# Minibinder variants against a Bacillota DUF1540 domain-containing protein

Target sequence: MPLLSCTARTCIYNKDEYCSKGDILVDGTDARVADETCCRSFQERGESASNKAAADSCGCRTIDVDCRACTCTFNKEEKCHADKITITGGSACDCEETKCGSFEKR

Starting binder sequence: PPHASPEERRRVAEFMAEIERLLLRQVRFFRRKHPNASPAQKRERRLKLIPRKRRRLREVGFSPATKIAVFIWIIKQILRLLN

Predicted structure:
Amino acid sequence: MPLLSCTARTCIYNKDEYCSKGDILVDGTDARVADETCCRSFQERGESASNKAAADSCGCRTIDVDCRACTCTFNKEEKCHADKITITGGSACDCEETKCGSFEKR
Amino acid sequence: PPHASPEERRRVAEFMAEIERLLLRQVRFFRRKHPNASPAQKRERRLKLIPRKRRRLREVGFSPATKIAVFIWIIKQILRLLN
């Protein structure tokens, strides 16, 4: 389970750059660069999902990452095995405005 | 916009470049998920993207005239990329 840093401060789960959800889905089927990935678990603050228990939790240092970007060097059986990842997307209004900044193509 | 200060014009250019980059990413995701998208699917996607880009534009400190011009440009890009 990677350590996570997330700059998508508009996400309801973002707690001081940690993720309070505890697990995320990274999309990026056939990605060649980080810009072709995104965090599908992103939820903008003020959406109707604001009362989920994970949104009220403290941020997690490590995170369970399901990843569809099988082209990434850290992806093994659709799981991320990196030691640390970053999710970026300041001012994001939806999940496709975020990305995995740690993506490395095989 | 031609009447904006040089600093505002630079900030507008940077914002427009960022929006275009984000739209190209979002269009790529859409085309991969829906390679044979119907006209109705494309319309639905455009209708979801427009208010989200408007919200990003609302958060920037441009003049009202500049915001109108940039928003029209945003709509044209969404129509062009998802036609």

Every structure and binding verdict here was predicted from a modelled interface, not measured.

## The acidic surface facing both helices

Basically, Arg45Met + Arg55Lys in the binder's second helix pushed predicted binding far below that of the starting design, the first incumbent. Arg45 had formed a salt bridge with target Glu96, while Arg55 had paired with target Glu44 and rested against Cys93. Methionine removed a positive charge, and lysine kept one on a shorter side chain. The candidate could not be placed reliably on the target, and neither substitution could be blamed alone.

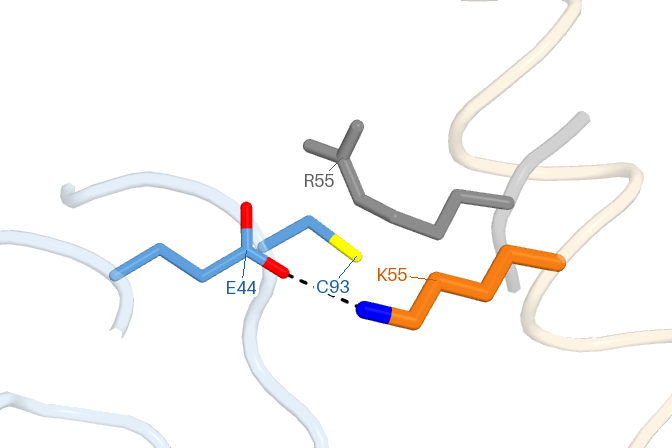
Arg55Lys near target Glu44 and Cys93, with the old side chain in gray, the new one in orange and target residues in blue. Each close-up shows one of several predicted models, with close polar atoms joined by dashes; some don't hold up in repeat predictions, and the text doesn't count them.

Per the model, Phe29Asp in the first helix probably impaired recognition of the target severely. The phenylalanine ring had lain against target Asp27, Glu36, Thr37, Cys38 and Glu96, and no dependable binding geometry emerged without it. Aspartate likely gave up that broad packing while bringing a negative charge among acidic neighbours.

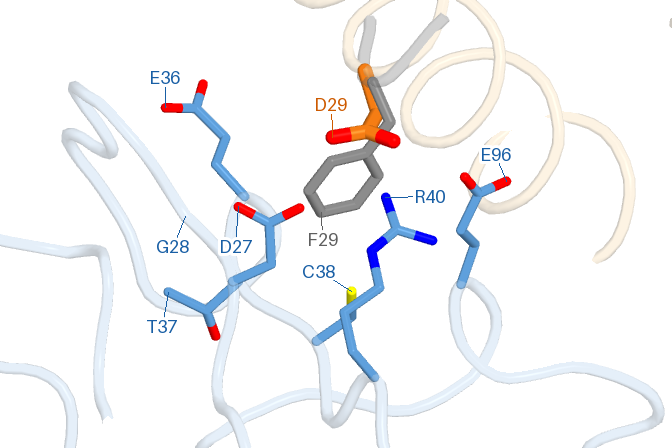
Phe29Asp laid onto the incumbent's pose, near target Asp27, Glu36, Thr37, Cys38 and Glu96.

The Leu22Lys + Gln26His variant was compared with the incumbent, and its predicted binding was judged far worse. On the first helix, Leu22 had packed against target Glu97, while Gln26 had hydrogen-bonded to target Asp94 and leaned on Glu96. The candidate's placement was uncertain, but the result suggested that adding positive charge near an acidic surface could not replace a close fit.

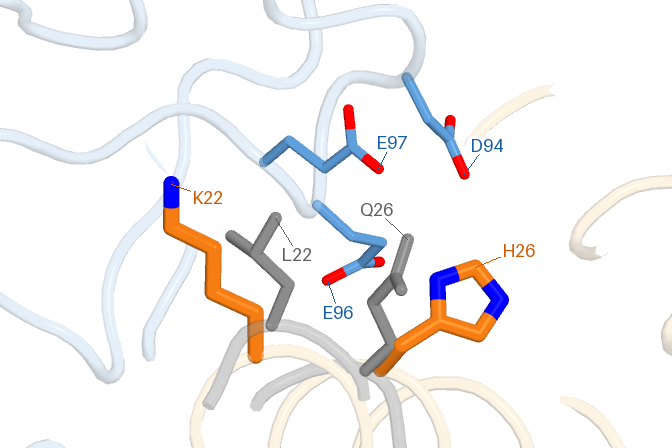
Leu22Lys + Gln26His with target Asp94, Glu96 and Glu97.

The complex with the Arg21Glu + Arg32Tyr variant was predicted to hold far less tightly than the incumbent's. Arg21, on the first helix, had only grazed target Asp35. Further along, Arg32 had contacted target Thr29 and Asp30, hydrogen-bonding to the former's backbone and forming a salt bridge with the latter. No trustworthy arrangement was found, plausibly because both substitutions made the binder less positive opposite acidic loops.

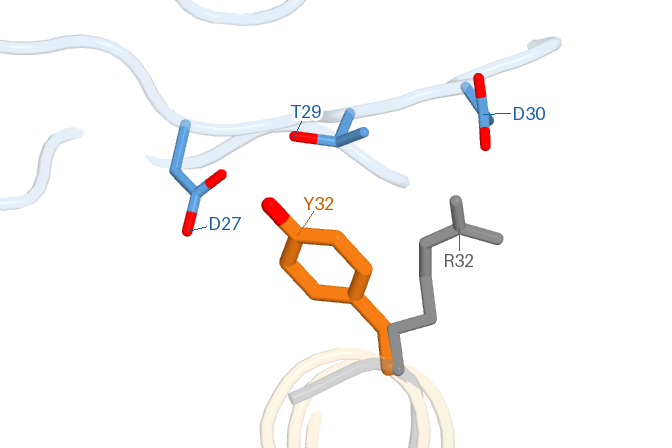
Arg32Tyr overlaid on the incumbent's pose, beside target Asp27, Thr29 and Asp30.

Basically, Leu49Val pushed predicted binding downward. Leu49, on the second helix, had just brushed target Asp94, and the shorter valine made no persistent contact with the target. So small a contact hardly explained the decline, though valine's weaker preference for helices may have contributed.

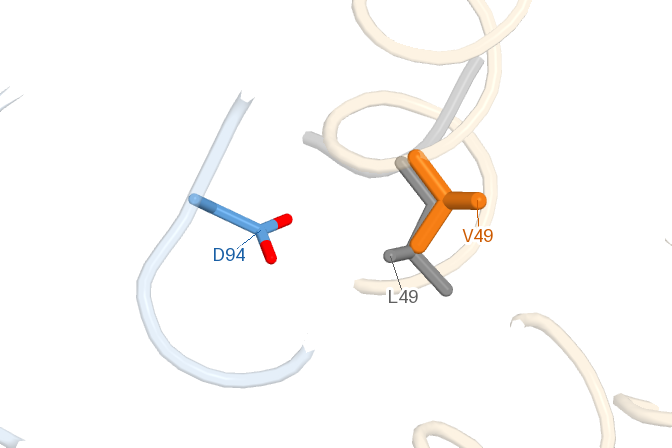
Leu49Val beside target Asp94.

## The middle of the first helix and its surroundings

Per the model, Phe29Arg probably did great harm to recognition of the target. Arginine might have seemed suited to target Asp27, Glu36 and Glu96, which had surrounded the ring, yet the candidate found no reliable placement. With both a negative and a positive replacement faring badly, the position appeared to depend on the shape and nonpolar surface of phenylalanine.

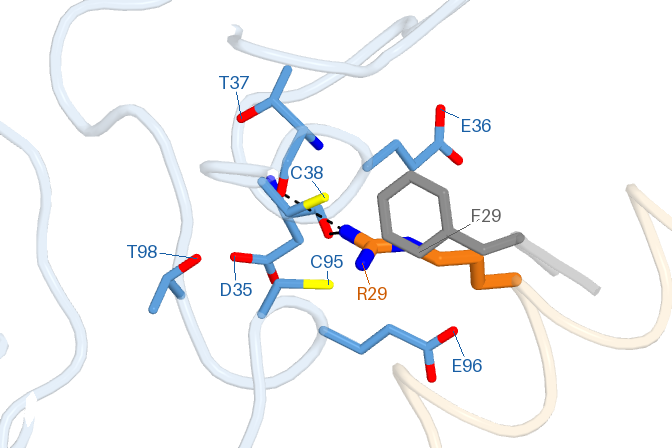
Phe29Arg with target Asp35, Glu36, Thr37, Cys38 and Glu96.

The Arg25Lys variant was weighed against the incumbent, and its predicted binding was judged better. Arg25, on the first helix, had hydrogen-bonded to the backbone of target Asp35 and Thr98 and packed against Asp35 and Lys99. Lysine kept those bonds, added others to the backbone of target Thr37 and Glu96, and packed against Asp35 and Glu96. Its compact ammonium group probably fitted better among the carbonyl oxygens than arginine's wide, flat tip.

Elsewhere, binder Arg21 settled against target Asp35, while binder Arg32 lost its bond to target Thr29 and binder Arg55 its contact with target Cys93. Arg25Lys was carried forward in the new incumbent.

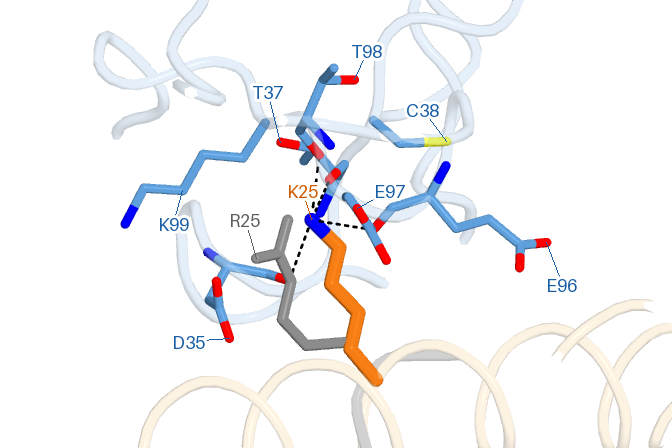
Arg25Lys among target Asp35, Thr37, Glu96, Thr98 and Lys99.

The complex with the Phe29Arg + Arg45His variant was predicted to be far looser than the new incumbent's. The substitutions removed the ring that had covered target Thr37 and its neighbours, along with the arginine that had paired with target Glu96. The new contacts could not be determined. Phe29Arg had already been damaging alone and could have accounted for the result, leaving the effect of histidine unknown.

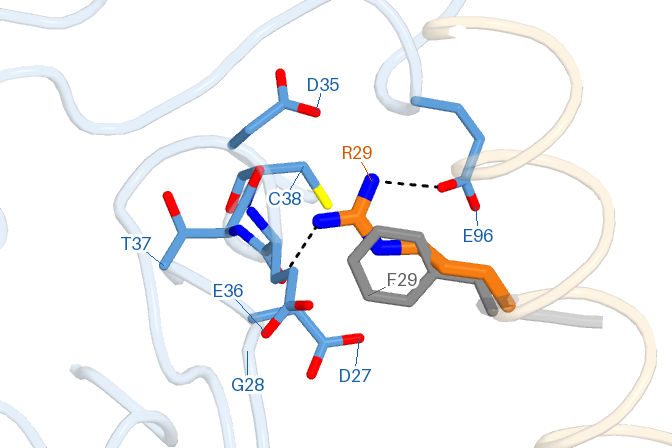
Phe29Arg with target Asp27, Glu36, Thr37, Cys38 and Glu96.

## Around target Asp94, Glu96 and Glu97

Basically, Leu22Glu + Arg55Leu drove predicted binding sharply downward. In the incumbent, Leu22 lay against target Glu97, and Arg55 formed salt bridges with target Glu44 and Glu47. The candidate had no well-defined position on the target. One substitution presumably set like charges side by side while the other removed an attraction, but their shares could not be separated.

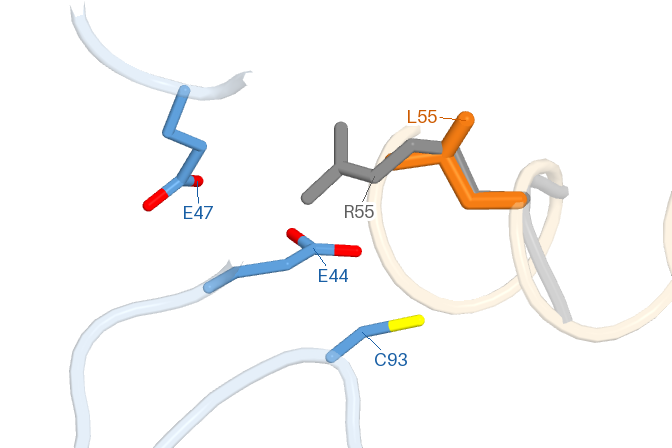
Arg55Leu superimposed on the incumbent's pose, near target Glu44, Glu47 and Cys93.

Per the model, Gln26Val probably weakened recognition of the target greatly. Glutamine had hydrogen-bonded to target Asp94 and packed against Glu96, whereas valine, short and without a polar side chain, only skimmed Glu96. Binder Arg21 and Arg32 also lost their packing against target Asp35 and Asp30, respectively. A new salt bridge from binder Arg45 to target Asp94 evidently did not compensate, suggesting that glutamine's reach and amide mattered.

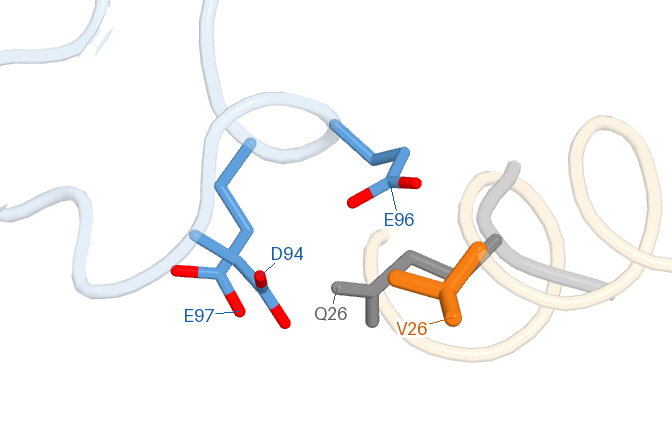
Gln26Val beside target Asp94, Glu96 and Glu97.

The Ala17Glu + Leu22Ile variant was set against the incumbent, and its computed binding was judged far worse. Position 17 of the first helix made no lasting target contact before or after, and isoleucine still touched target Glu97. Among other shifts, binder Arg56 lost its packing and backbone hydrogen bond with target Ser91. The direct contacts did not explain so large a drop; the extra negative charge or isoleucine's branching near the backbone may have been responsible.

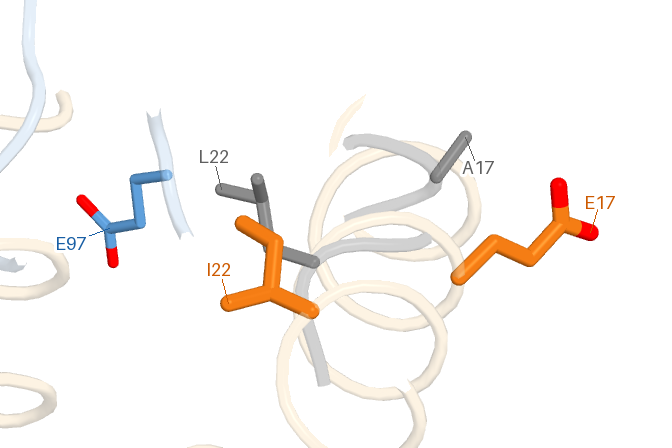
Ala17Glu + Leu22Ile with target Glu97.

## The target's Ser91 and Asp30 loops

The complex with the Arg56His + Glu59Arg variant was predicted to hold more tightly than the incumbent's. On the second helix, Arg56 had packed against target Ser91, Cys93 and Glu97, with a backbone hydrogen bond to Ser91 and a salt bridge to Glu97. Histidine kept the packing, lost the Ser91 bond and met Glu97 through a hydrogen bond instead.

Binder Glu59 had made no stable target contact, but Arg59 paired with target Glu44 and bonded to the Ser91 backbone. Reversing that charge plausibly suited the acidic surface, although neither substitution was tested alone. Both were carried forward.

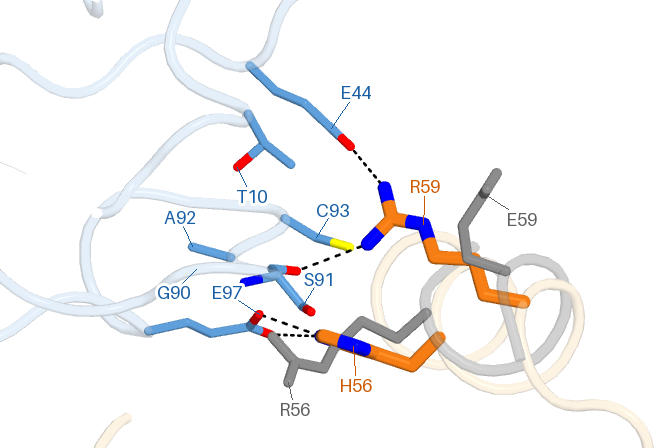
Arg56His + Glu59Arg with target Glu44, Ser91, Cys93 and Glu97.

Basically, Arg32Asn + His56Leu moved predicted binding downward. Arg32 had formed a salt bridge with target Asp30 and, in this incumbent, had regained its bond to the Thr29 backbone. Asparagine scarcely reached Thr29. Leucine kept histidine's contact with target Cys93 but lost those with Ser91 and Glu97. Each position gave up polar interactions, so either could have contributed.

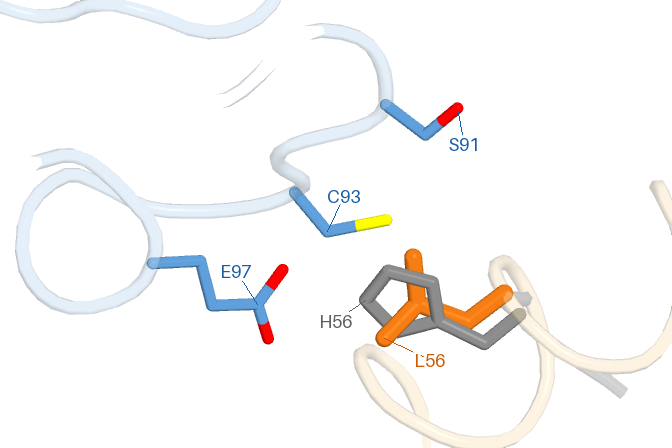
His56Leu beside target Ser91, Cys93 and Glu97.

## Near target Asp35, Glu44 and Glu97

Per the model, Lys25Tyr probably impaired recognition of the target heavily. Lys25 had formed a salt bridge with target Asp35 and hydrogen bonds to the backbone of Thr37, Glu96 and Thr98. The candidate yielded no convincing bound arrangement. A bulky, neutral ring likely could neither fit this site nor satisfy its carbonyls as an ammonium group did.

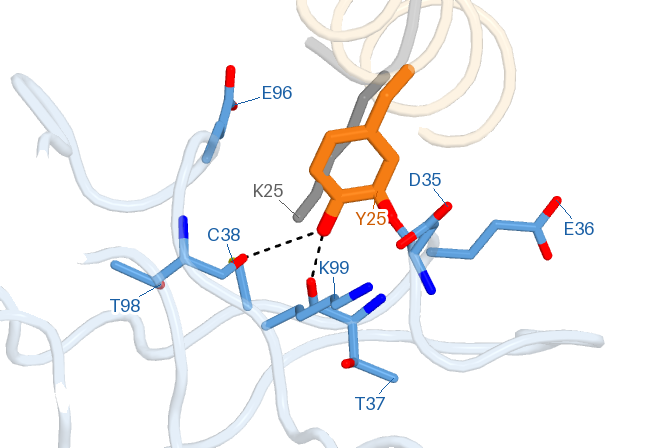
Lys25Tyr among target Asp35, Thr37, Glu96 and Thr98.

The Arg21Ile + Arg55Glu variant was assessed against the incumbent, and its predicted binding came out far worse. Arg21 had formed a salt bridge with target Asp35, whereas isoleucine made no sustained contact. Glu55 still rested on target Cys93 but lost arginine's pairing with Glu44. That the packing survived pointed to charge as the likelier cause, at either or both positions.

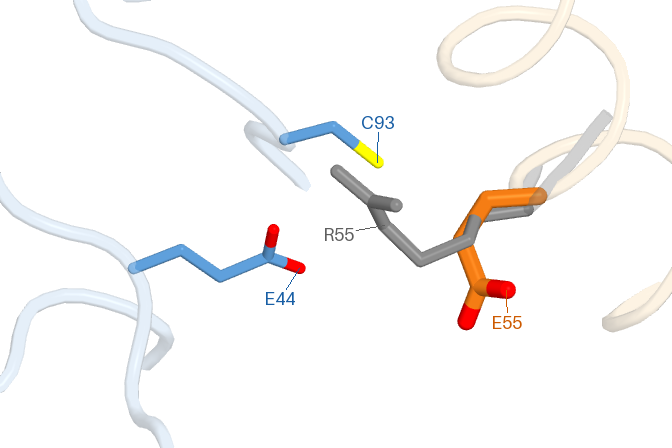
Arg55Glu near target Glu44 and Cys93.

The modelled complex with the Leu22Tyr + Gln26Asn variant held far less tightly than the incumbent's. Tyrosine added bulk where leucine had met target Glu97. Asparagine kept the amide with which glutamine had bonded to target Asp94, but on a shorter side chain. Crowding and lost reach were both plausible, though the geometry was too uncertain to show either.

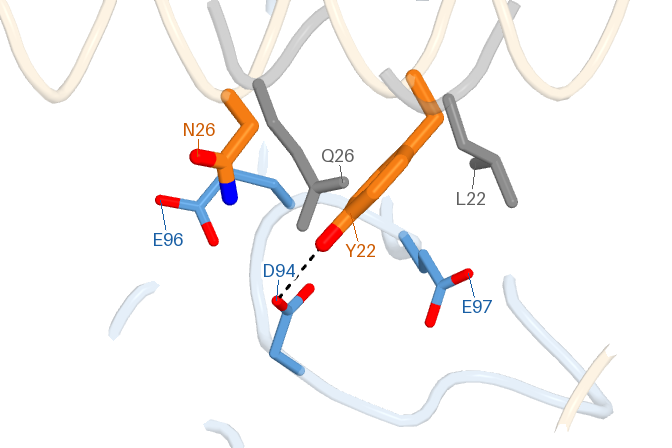
Leu22Tyr + Gln26Asn with target Asp94, Glu96 and Glu97.

Basically, Leu22Asn sent predicted binding steeply downward. Asparagine packed against target Glu97 as leucine had, so the contacts offered no explanation. This substitution did isolate binder position 22, previously changed only in pairs. Leucine's particular nonpolar shape may have suited the carbon portion of the target glutamate, or it may have steadied the binder's own helix.

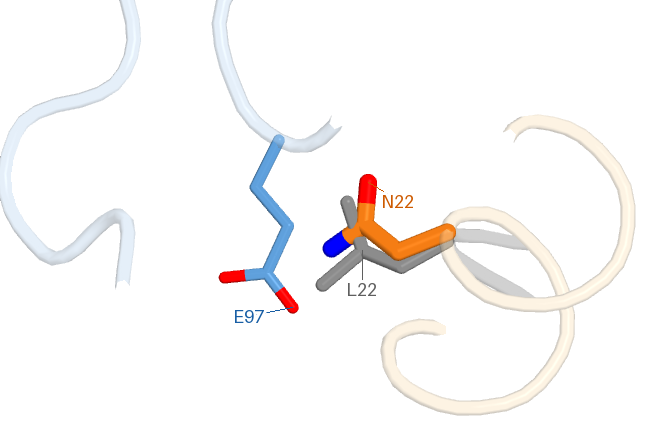
Leu22Asn beside target Glu97.

## The helix ends and the Thr37 backbone site

Per the model, Lys33Glu + His56Arg probably enhanced recognition of the target. Lys33, on the first helix, had made no consistent target contact. Glutamate formed a salt bridge with target Arg40, despite lying near the like charges of Asp27 and Glu96. The restored Arg56 recovered its bond to the backbone of target Ser91 and its salt bridge with Glu97.

Binder Lys25 stopped packing against target Glu96, and binder Arg45 lost its salt bridge to the same residue. The gains apparently outweighed these losses, though the credit could not be divided. This candidate became the incumbent.

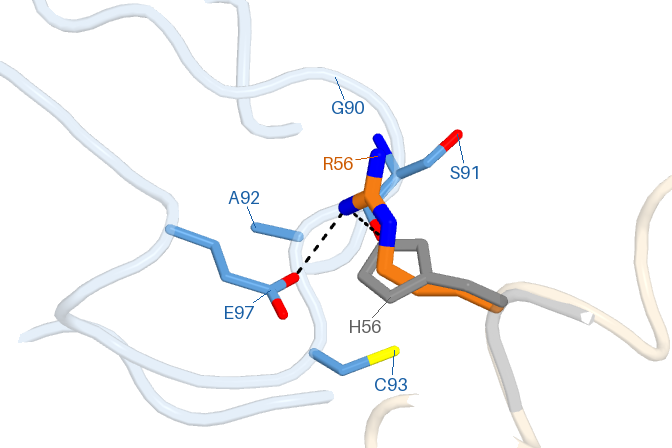
His56Arg with target Ser91, Cys93 and Glu97.

The Lys25Arg + Arg59Tyr variant was compared with that incumbent, and its predicted binding was judged worse. Arg25 kept the backbone bonds to target Asp35 and Thr98 but lost those to Thr37 and Glu96, consistent with the earlier preference for lysine. Tyr59 traded the salt bridge with target Glu44 for packing against Thr10 and Ser91, and its separate effect was unknown. Binder Arg21 also lost its pairing with target Asp35. Neither substitution was kept.

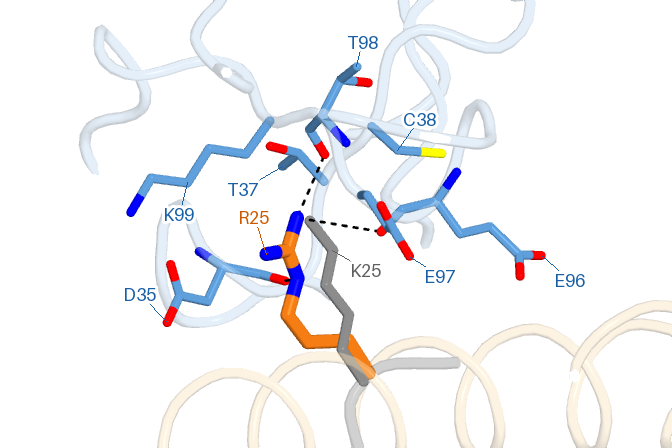
Lys25Arg among target Asp35, Thr37, Glu96 and Thr98.

## The whole interface

The best design overall carried Arg25Lys + Lys33Glu + Glu59Arg, with position 56 back at its original arginine. Its interface was modelled with confidence, and it was predicted to bind far better than the starting design.

Final binder sequence: PPHASPEERRRVAEFMAEIERLLLKQVRFFRREHPNASPAQKRERRLKLIPRKRRRLRRVGFSPATKIAVFIWIIKQILRLLN

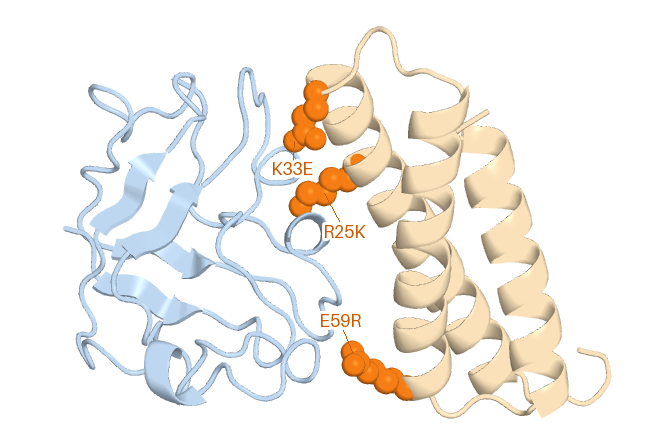
The whole final complex, with the target in pale blue, the binder in pale orange and the side chains of Arg25Lys + Lys33Glu + Glu59Arg as orange spheres.

The predictions favored a largely positive binder face around a few closely fitted residues on the first helix. Single substitutions gave the clearest evidence. They supported an aromatic Phe29 against target Thr37 and its neighbours, a nonpolar Leu22 against target Glu97, and a long, polar Gln26 reaching target Asp94. Among the backbone carbonyls facing binder position 25, lysine was preferred to arginine and strongly preferred to tyrosine.

Evidence for the surrounding charges came from paired substitutions and was less direct. It favored binder arginines at position 21 for target Asp35, at 32 for Asp30, at 55 and 59 for Glu44, and at 56 for Ser91 and Glu97, where histidine also served in an improved candidate. Binder Arg28, Arg52 and Lys53 paired with target Glu36, Asp94 and Glu97, respectively, but were never varied.

The predictions argued against either charge at binder position 29, shorter side chains at 26 or 49, and every replacement tried for Leu22. They also generally disfavored new acidic residues: the only one to appear in an improved candidate, binder Glu33, had a positive partner in target Arg40.